Nanobody mutations against a Bacteroidota glutaredoxin domain-containing protein

Target sequence, possibly one domain of the protein: MTKYIIRIALIFFVSISAFSQQKDIEFKIEDNDKTLSVICFNNSEVTQEVVLTLKEVKGLKGYSKPITKTLAPKSKINFIDLTYDYVYSYKLAYSKKPVITSEEKTKKLKEKNAHLLEDYTKINEGIVIFDDTECTRCSFATNFMMENNIDFKIVDISKNEENLKLMWKTIREKGLSLKVKTPVIMVNGEVSHSHNDLQQFLEGLK

Starting nanobody (VHH) sequence: EVQLVESGGGLVQAGGSLRLSCVASGIDIEDLAMAWYRQPPGNERDWVATIYDNKKHYADSVKGRFTVSRDNAKNTLYLQMNSLEPEDTATYYCWDYLLEIWGQGTLVTVSS

This is the structural model for those sequences.
């Protein structure tokens, strides 16, 4: 019985850093009779986002698309378990990038998603949050949506009084309670506020 | 009928203080969103401050000098204005977000 394991290492990414005796990202394959566990080690001092790609997969079940995971410094994680009956083959490729700082990540994500709504007729499409900078629940909601790659638009009510008027007009027109606990969130034109379990509500947006 | 009646305006020297009142009748202001606006002579109305729930928002030009508050027992909205400047000269209005009604206004004149 012949096993063919083809390793494609992105050595050039590892060698750009001051060349060390150990690669920042290492993969180990554990074969436990009909199960392959693909384990990734982050040997670096920084958090890494790693994308695993398997190519030319034969005889293995459980892989369908590239897998992305974030690894803390000096840690390991199981990326995927695969199964086989007899003979299998694959090529392993990966990419890595250091996780940018929380502050820098938030700035970039706000630039992607943080814009004033310029056309009021579009508040009825997708997810819109009326964001108040003094509202910790609003920050929780925006961070949740950004971290989960949920597309949304921001209406900034903290420094733009027309946006604050728009929020109140929307609440009034929908006949909702005027005792508002922020955030106020629209989902395809449906307005809600004062969520008893905000995290559960946000999980429903996925 | 719902009415908002402002008072407390007048002439004050720069650096001085005034407290404006807005008495509401026909509506209970507890838990409502309300605001102060001002209209400088010959200009449009500008937003000054908003209060709703426990949150207060201010225009940049008044932040740190003005404080919005309310007394639910008196059904009255207040604007405390400190360190007044000639640029604060305006007619001041209170506003209700529910019915979108204005009071009659109270004139504040700040002299140098």
């Amino acid at each position: 019985m012949t096993k063919y394991i083809i390793r494609i290492a992105l050595i050039f990414f590892v060698s750009i850093s001051a060349f060390s005796q150990q690669k920042d990202i290492e993969f180990k394959i554990e074969d436990n009779d009909k199960t392959l566990s693909v384990i990734c080690f982050n040997n670096s001092e920084v958090t890494q986002e790693v994308v695993l790609t398997l190519k030319e997969v034969k005889g293995l079940k459980g892989y369908s698309k590239p897998i992305t995971k974030t690894l803390a410094p000096k840690s390991k994680i199981n990326f995927i378990d695969l199964t086989y009956d007899y003979v299998y083959s694959y090529k392993l490729a990966y990419s890595k990038k250091p996780v940018i700082t929380s502050e820098e990540k938030t700035k970039k994500l706000k630039e992607k998603n943080a814009h004033l709504l310029e056309d009021y007729t579009k508040i009825n499409e997708g997810i819109v949050i009326f964001d108040d900078t003094e509202c910790t629940r609003c920050s929780f909601a925006t961070n949740f949506m950004m971290e989960n790659n949920i597309d949304f638009k921001i209406v900034d009510i903290s420094k733009n009084e027309e946006n604050l008027k728009l929020m109140w007009k929307t609440i009034r027109e929908k006949g909702l309670s005027l005792k508002v606990k922020t955030p106020v969130i629209m989902v395809n034109g449906e307005v809600s506020h004062s969520h008893n379990d905000l995290q559960q509500f946000l999980e429903g947006l996925k | 009928e719902v009415q908002l009646v402002e008072s407390g305006g007048g002439l004050v020297q720069a650096g001085g203080s005034l407290r404006l009142s807005c008495v509401a009748s026909g509506i209970d202001i507890e838990d409502l969103a309300m605001a102060w606006y001002r209209q400088p002579p010959g200009n449009e109305r500008d937003w000054v401050a908003t209060i709703y729930d426990n949150k207060k928002h201010y225009a940049d030009s008044v932040k740190g000098r003005f404080t919005v508050s309310r007394d639910n027992a008196k059904n009255t909205l207040y604007l405390q204005m400190n360190s007044l400047e000639p640029e604060d000269t305006a007619t001041y209005y209170c506003w209700d977000y529910l019915l979108e009604i204005w009071g009659q206004g109270t004139l504040v004149t700040v002299s140098s």

The site on this glutaredoxin domain-containing protein comprised a helical face (Glu161, Leu164, Lys165, Trp168, Arg172) and loops around Asp132, Ser158 and Leu178. The starting binder met it with all three CDRs and with framework residues Tyr37 and Trp47. Numbering is sequential along each chain and follows no antibody scheme. All structures and outcomes here were predicted computationally, and none was tested by experiment. Each trial was built on and compared with the baseline, the best design up to that point.

Trial 1 was K56R+H57F in CDR2. Binder Lys56 had no steady contact, while His57 hydrogen-bonded to target Asp132 and lay against Ser158. The modelled interaction got weaker, and the pair was dropped. The variant could not be placed reliably on the target. Phenylalanine cannot make the histidine's hydrogen bond, a possible cause, though this trial did not separate the mutations.

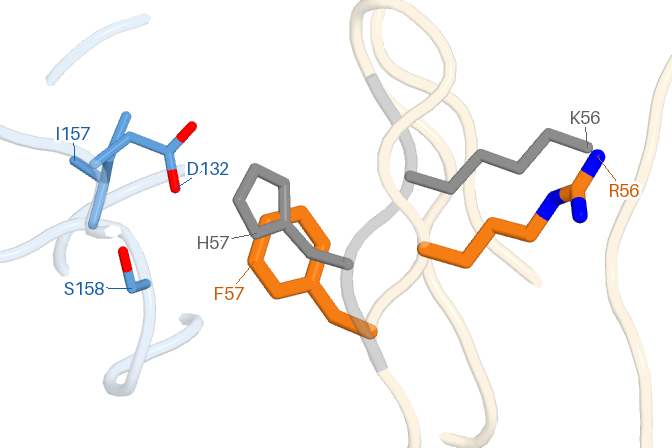
K56R+H57F near target Asp132, Ile157 and Ser158, with old side chains gray, new ones orange and target residues blue. Dashes in these pictures mark polar contacts in a single prediction; the discussion ignores those that don't recur across predictions.

Trial 2 combined D53N+Y97R. Binder Asp53 only grazed target Val180, whereas Tyr97 in CDR3 rested on Leu164, Lys165 and Trp168 of the target helix. The pair came out behind in the prediction, with no trustworthy bound structure. Arginine may suit that partly nonpolar, partly positive surface poorly, but D53N could also have contributed.

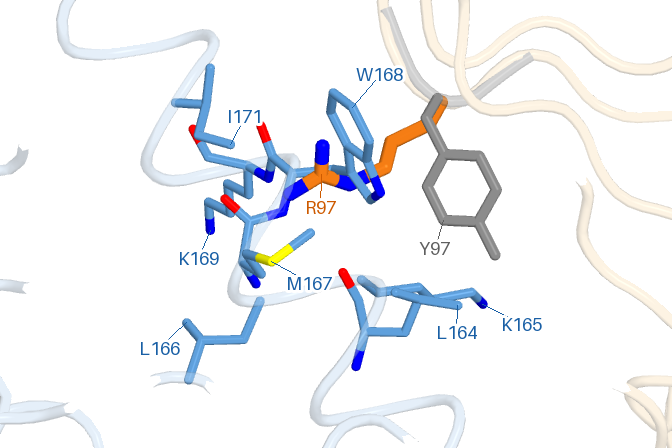
Y97R laid onto the earlier design's pose, with target Leu164, Lys165 and Trp168.

Trial 3, Y52L, replaced a CDR2 tyrosine that hydrogen-bonded to target Asp132 and pressed against Leu164 and Trp168. The mutation was predicted to diminish binding, and the new contacts were uncertain. Leucine is hydrophobic but lacks the ring and hydroxyl, so nonpolar character alone seemed insufficient.

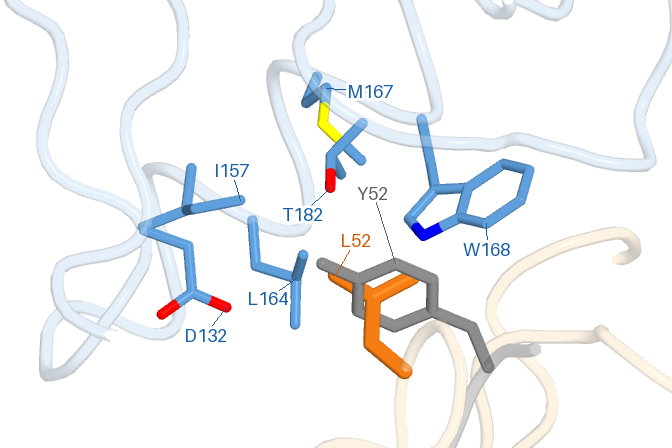
Y52L among target Asp132, Leu164 and Trp168.

Trial 4 was N54S+L98A. Binder Asn54 in CDR2 had no consistent partner, and Leu98 in CDR3 touched target Arg172 and Leu178. The variant was a better predicted binder and became the baseline. Ser54 also lacked a partner, while Ala98 sat against target Trp168 and Leu178. Binder Tyr52 gained packing with target Asp132 and Ile157, and target Lys179 formed a salt bridge with binder Asp28 while losing its packing with Asp31. The smaller alanine may have let the binder settle differently, but neither mutation was tested alone.

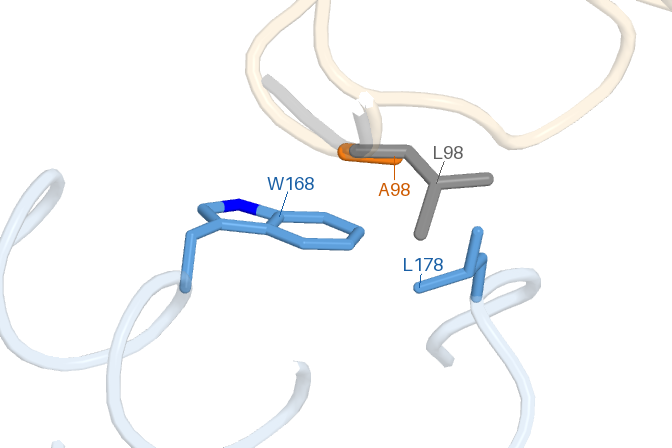
L98A with target Trp168 and Leu178, the old binder laid onto the new pose.

Trial 5 tested H57F alone. Binder His57 now hydrogen-bonded to target Asp132 and to the backbone of Ser158, against which it also packed. Predicted binding weakened, and no dependable pose emerged. In this arrangement, the imidazole's polar nitrogens probably mattered.

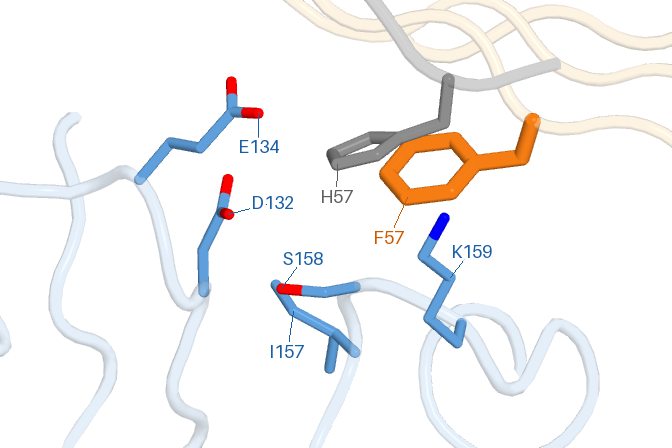
H57F beside target Asp132, Ile157 and Ser158.

Trial 6 was Y52A. In this baseline, binder Tyr52 hydrogen-bonded to target Asp132 and nestled among that residue, Ile157 and Thr182. The variant came out far behind in the prediction and had no clear placement. A methyl group would leave most of the tyrosine's space empty and offer the aspartate no partner.

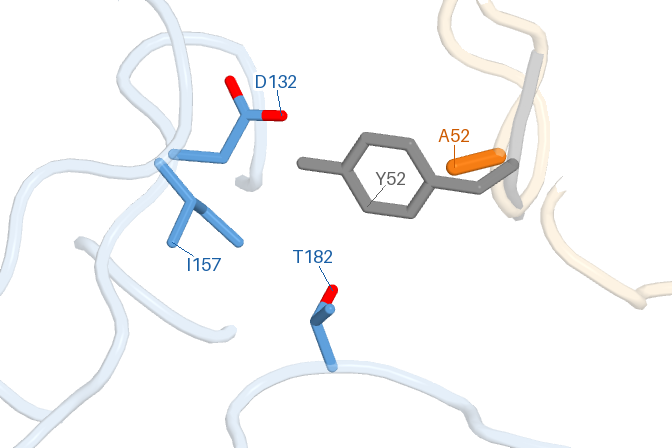
Y52A laid onto the earlier design's pose, with target Asp132, Ile157 and Thr182.

Trial 7, D53S, changed a CDR2 aspartate that by now hydrogen-bonded to both the backbone and side chain of target Thr182. The result was a poorer predicted binder whose contacts could not be assigned. Serine can form hydrogen bonds but may have been too short to make these.

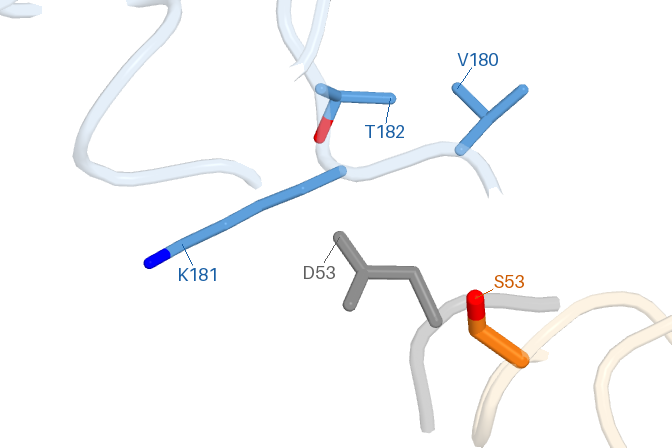
D53S next to target Val180, Lys181 and Thr182.

Trial 8 made L99M in CDR3, where the leucine only brushed target Leu178. Predicted binding was essentially unchanged, and leucine was kept. Methionine brushed the same residue, as might be expected of a similar side chain at the interface edge.

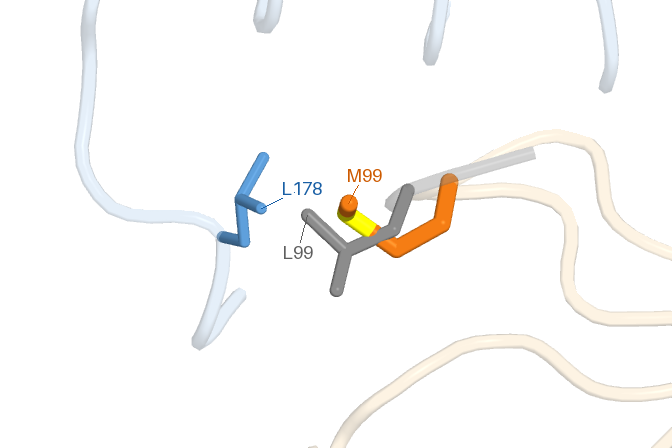
L99M beside target Leu178.

Trial 9, D53F, again replaced the binder aspartate bonded to target Thr182. The modelled interaction weakened, leaving the bound arrangement unclear. A phenyl ring has no hydrogen-bonding groups for this target loop, and its bulk apparently did not compensate.

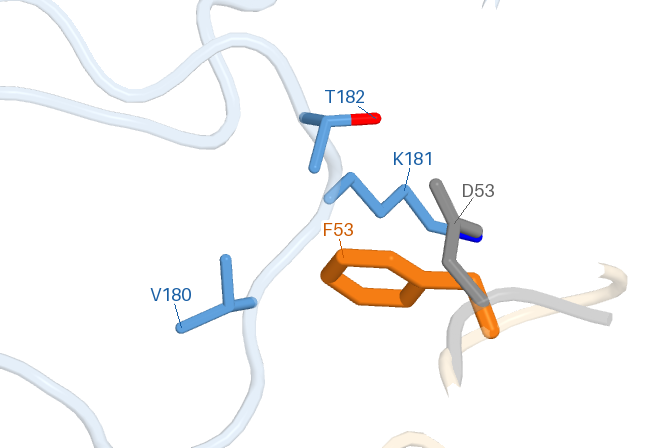
D53F laid onto the earlier design's pose, with target Val180, Lys181 and Thr182.

Trial 10 was H57L, at the binder histidine bonded to target Asp132 and the Ser158 backbone. It was predicted to diminish binding and gave no reliable complex. Leucine, like phenylalanine, cannot make those bonds, which again suggested that this baseline depended on them.

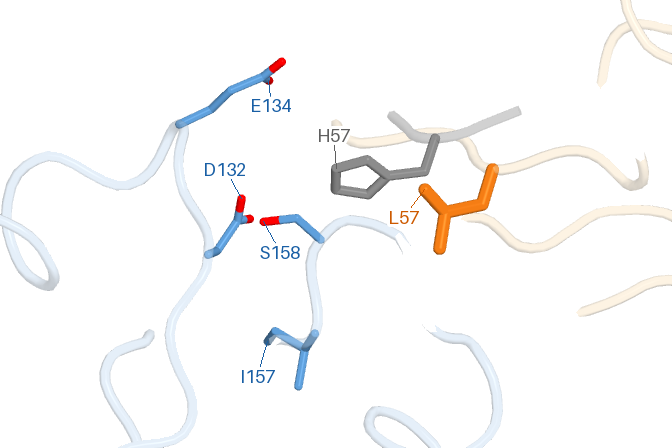
H57L near target Asp132, Glu134, Ile157 and Ser158.

Trial 11, K55I, changed a CDR2 lysine lying against target Glu134 and Cys135. The modelled interaction got stronger, and the mutation joined the baseline. Ile55 kept those contacts and added target Asp132, against which binder His57 now also packed. The lysine had made no salt bridge despite its acidic neighbours, so a compact, less flexible side chain may have packed better at little cost.

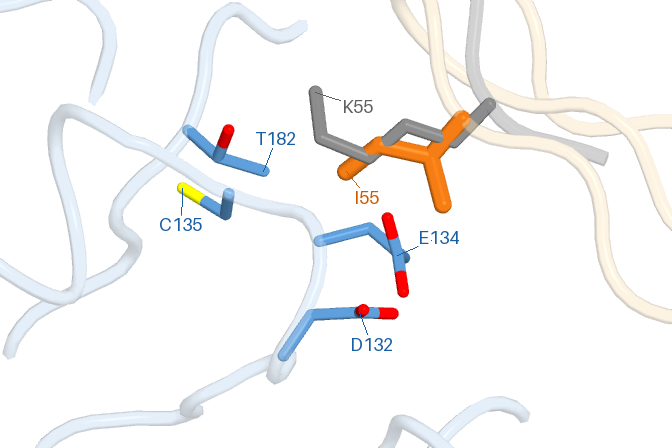
K55I with target Asp132, Glu134 and Cys135.

Trial 12 was Y97G+A98R in CDR3. Tyr97 covered target Leu164, Lys165 and Trp168, Ala98 touched Trp168 and Leu178, and both binder residues hydrogen-bonded through their backbones to target Arg172. The variant was a far poorer predicted binder and could not be positioned with confidence. Glycine removes the ring and loosens the loop, while arginine adds bulk and positive charge near Arg172. Either or both could have been responsible.

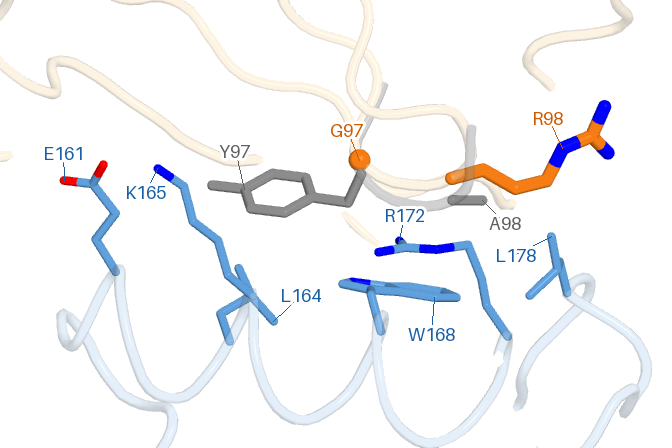
Y97G+A98R against target Leu164, Lys165, Trp168, Arg172 and Leu178.

Trial 13, D53R, reversed the charge of the binder aspartate bonded to the backbone and side chain of target Thr182. It came out ahead in the prediction and was carried forward. Arg53 hydrogen-bonded to Thr182 and to the target backbone at Val180. Binder Tyr52 gained packing with target Met167 and Trp168, and binder Ser54 bonded to target Glu134. Salt bridges from binder Asp28 and Asp31 to target Lys179 and Lys181, respectively, disappeared, as did binder Leu32's contact with target Leu178. Arginine's reach and hydrogen-bond donors may have allowed CDR2 to seat better at the expense of CDR1.

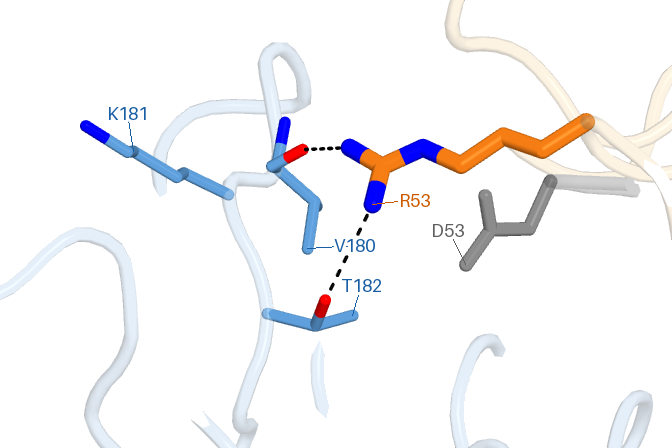
D53R with target Val180, Lys181 and Thr182, the old binder laid onto the new pose.

Trial 14 combined D31Y+Y97F. Binder Asp31 in CDR1 scarcely reached target Trp168. Binder Tyr97 hydrogen-bonded to target Glu161, lay on Lys165 and Trp168, and held Arg172 through its backbone. The pair fell behind in the prediction. Tyr31 met target Lys179, and Phe97 kept the packing and backbone bond and added Leu164, but lost the bond to Glu161, which found a partner in binder Thr50. The missing hydroxyl was a plausible cause, although D31Y could not be excluded.

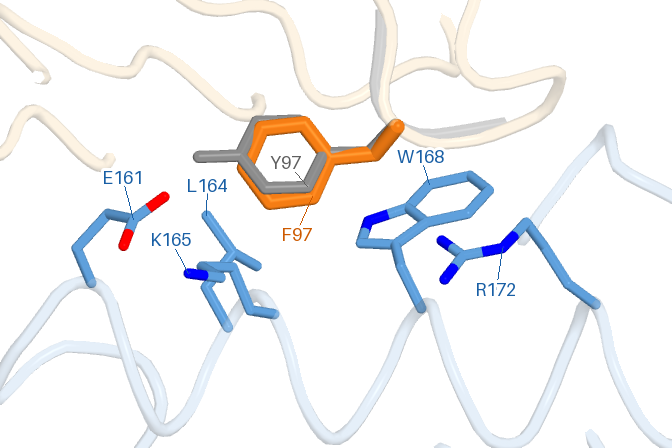
Y97F among target Glu161, Leu164, Lys165, Trp168 and Arg172.

Trial 15 was D28T+H57F. Binder Asp28 in CDR1 no longer had a steady contact. Binder His57 now hydrogen-bonded to the target backbone at Ile157 and Asn160 and lay along Ser158 through Glu161. Predicted binding stayed about level, and the baseline was retained. Thr28 found no lasting partner, while Phe57 covered the same stretch plus target Leu164. Binder Leu32 and Ala33 gained contacts with target Trp168 and Leu164, respectively. Extra packing may have offset the lost bonds.

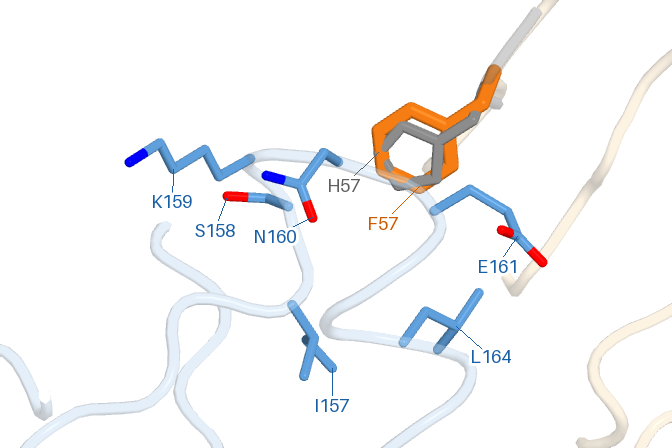
H57F along target Ile157 through Glu161 and Leu164.

Trial 16 isolated H57F, with the binder histidine making those same backbone bonds to target Ile157 and Asn160. The modelled interaction held about steady, so histidine stayed. Phe57 again spanned target Ser158 through Glu161 and reached Leu164, while binder Ala33 and Thr50 gained packing with Leu164 and Glu161, respectively. The contrast with trial 5 probably reflected changed surroundings: His57 no longer bonded to target Asp132, and a nonpolar ring could now find compensating contact.

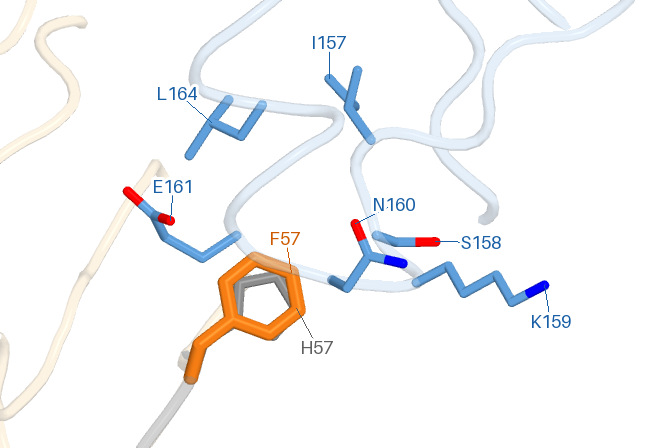
H57F with target Ile157 through Glu161 and Leu164, the old binder laid onto the new pose.

Trial 17, R53N, replaced the binder arginine bonded to target Thr182 and the Val180 backbone. The variant was a poorer predicted binder. Asn53 made only glancing contact with either. Binder Tyr52 lost its packing with target Ile157, Met167 and Trp168, though it regained its bond to Asp132. Binder Tyr37 bonded to target Glu161, and binder Asp31 touched target Lys179. Asparagine apparently matched neither arginine's reach nor aspartate's charged hydrogen bonding.

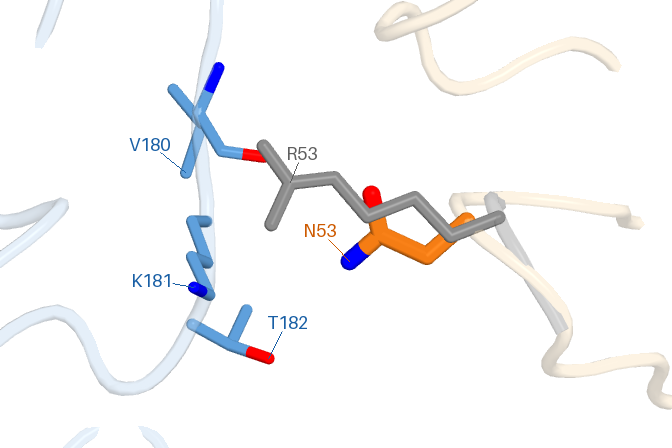
R53N with target Val180, Lys181 and Thr182, the old binder laid onto the new pose.

Trial 18 was Y52I+A98K. Binder Tyr52 sat among target Ile157, Leu164, Met167 and Trp168, and binder Ala98 against Trp168 and Leu178. The modelled interaction got much weaker, with no credible pose. Losing the ring fitted the earlier results at position 52, but a long, charged lysine in the alanine's place may also have contributed.

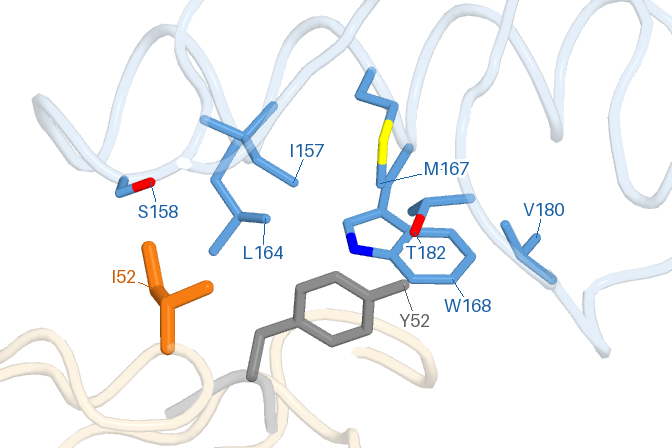
Y52I among target Ile157, Leu164, Met167 and Trp168.

The best design overall was that of trial 13, carrying D53R+N54S+K55I+L98A. It was a far better predicted binder than the start, with moderate confidence in its modelled interface.

Final sequence: EVQLVESGGGLVQAGGSLRLSCVASGIDIEDLAMAWYRQPPGNERDWVATIYRSIKHYADSVKGRFTVSRDNAKNTLYLQMNSLEPEDTATYYCWDYALEIWGQGTLVTVSS

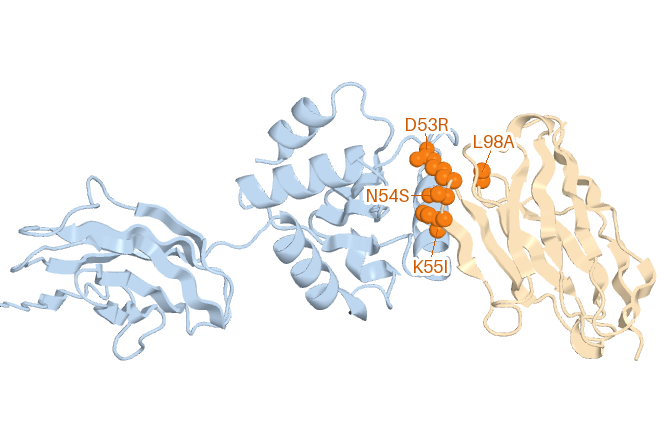
The whole final complex, with the target pale blue, the binder pale orange and the side chains of D53R+N54S+K55I+L98A as orange spheres.

The predictions favored a binder whose CDR2 and CDR3 each set a tyrosine against the target helix. Binder Tyr52 filled the nonpolar patch of target Ile157, Leu164, Met167 and Trp168, and binder Tyr97 lay on Lys165 and Trp168 while bonding to Glu161. Binder position 53 needed a side chain that hydrogen-bonded to the target loop at Thr182, with arginine ahead of aspartate. Isoleucine was preferred to lysine at 55. Histidine served at 57 throughout, and phenylalanine matched it only once that position lay along target Ser158 through Glu161. Binder Ser54 and the small Ala98 were favored as a pair, and Glu100 supplied a salt bridge to target Arg172, though it was never varied.

The changes to avoid in the binder were aliphatic residues at 52, serine, asparagine or phenylalanine at 53, and nonpolar residues at 57 while it bonded to target Asp132. Replacing Tyr97 or putting a long, positive side chain at 98 also looked unfavorable, although that evidence came only from paired mutations.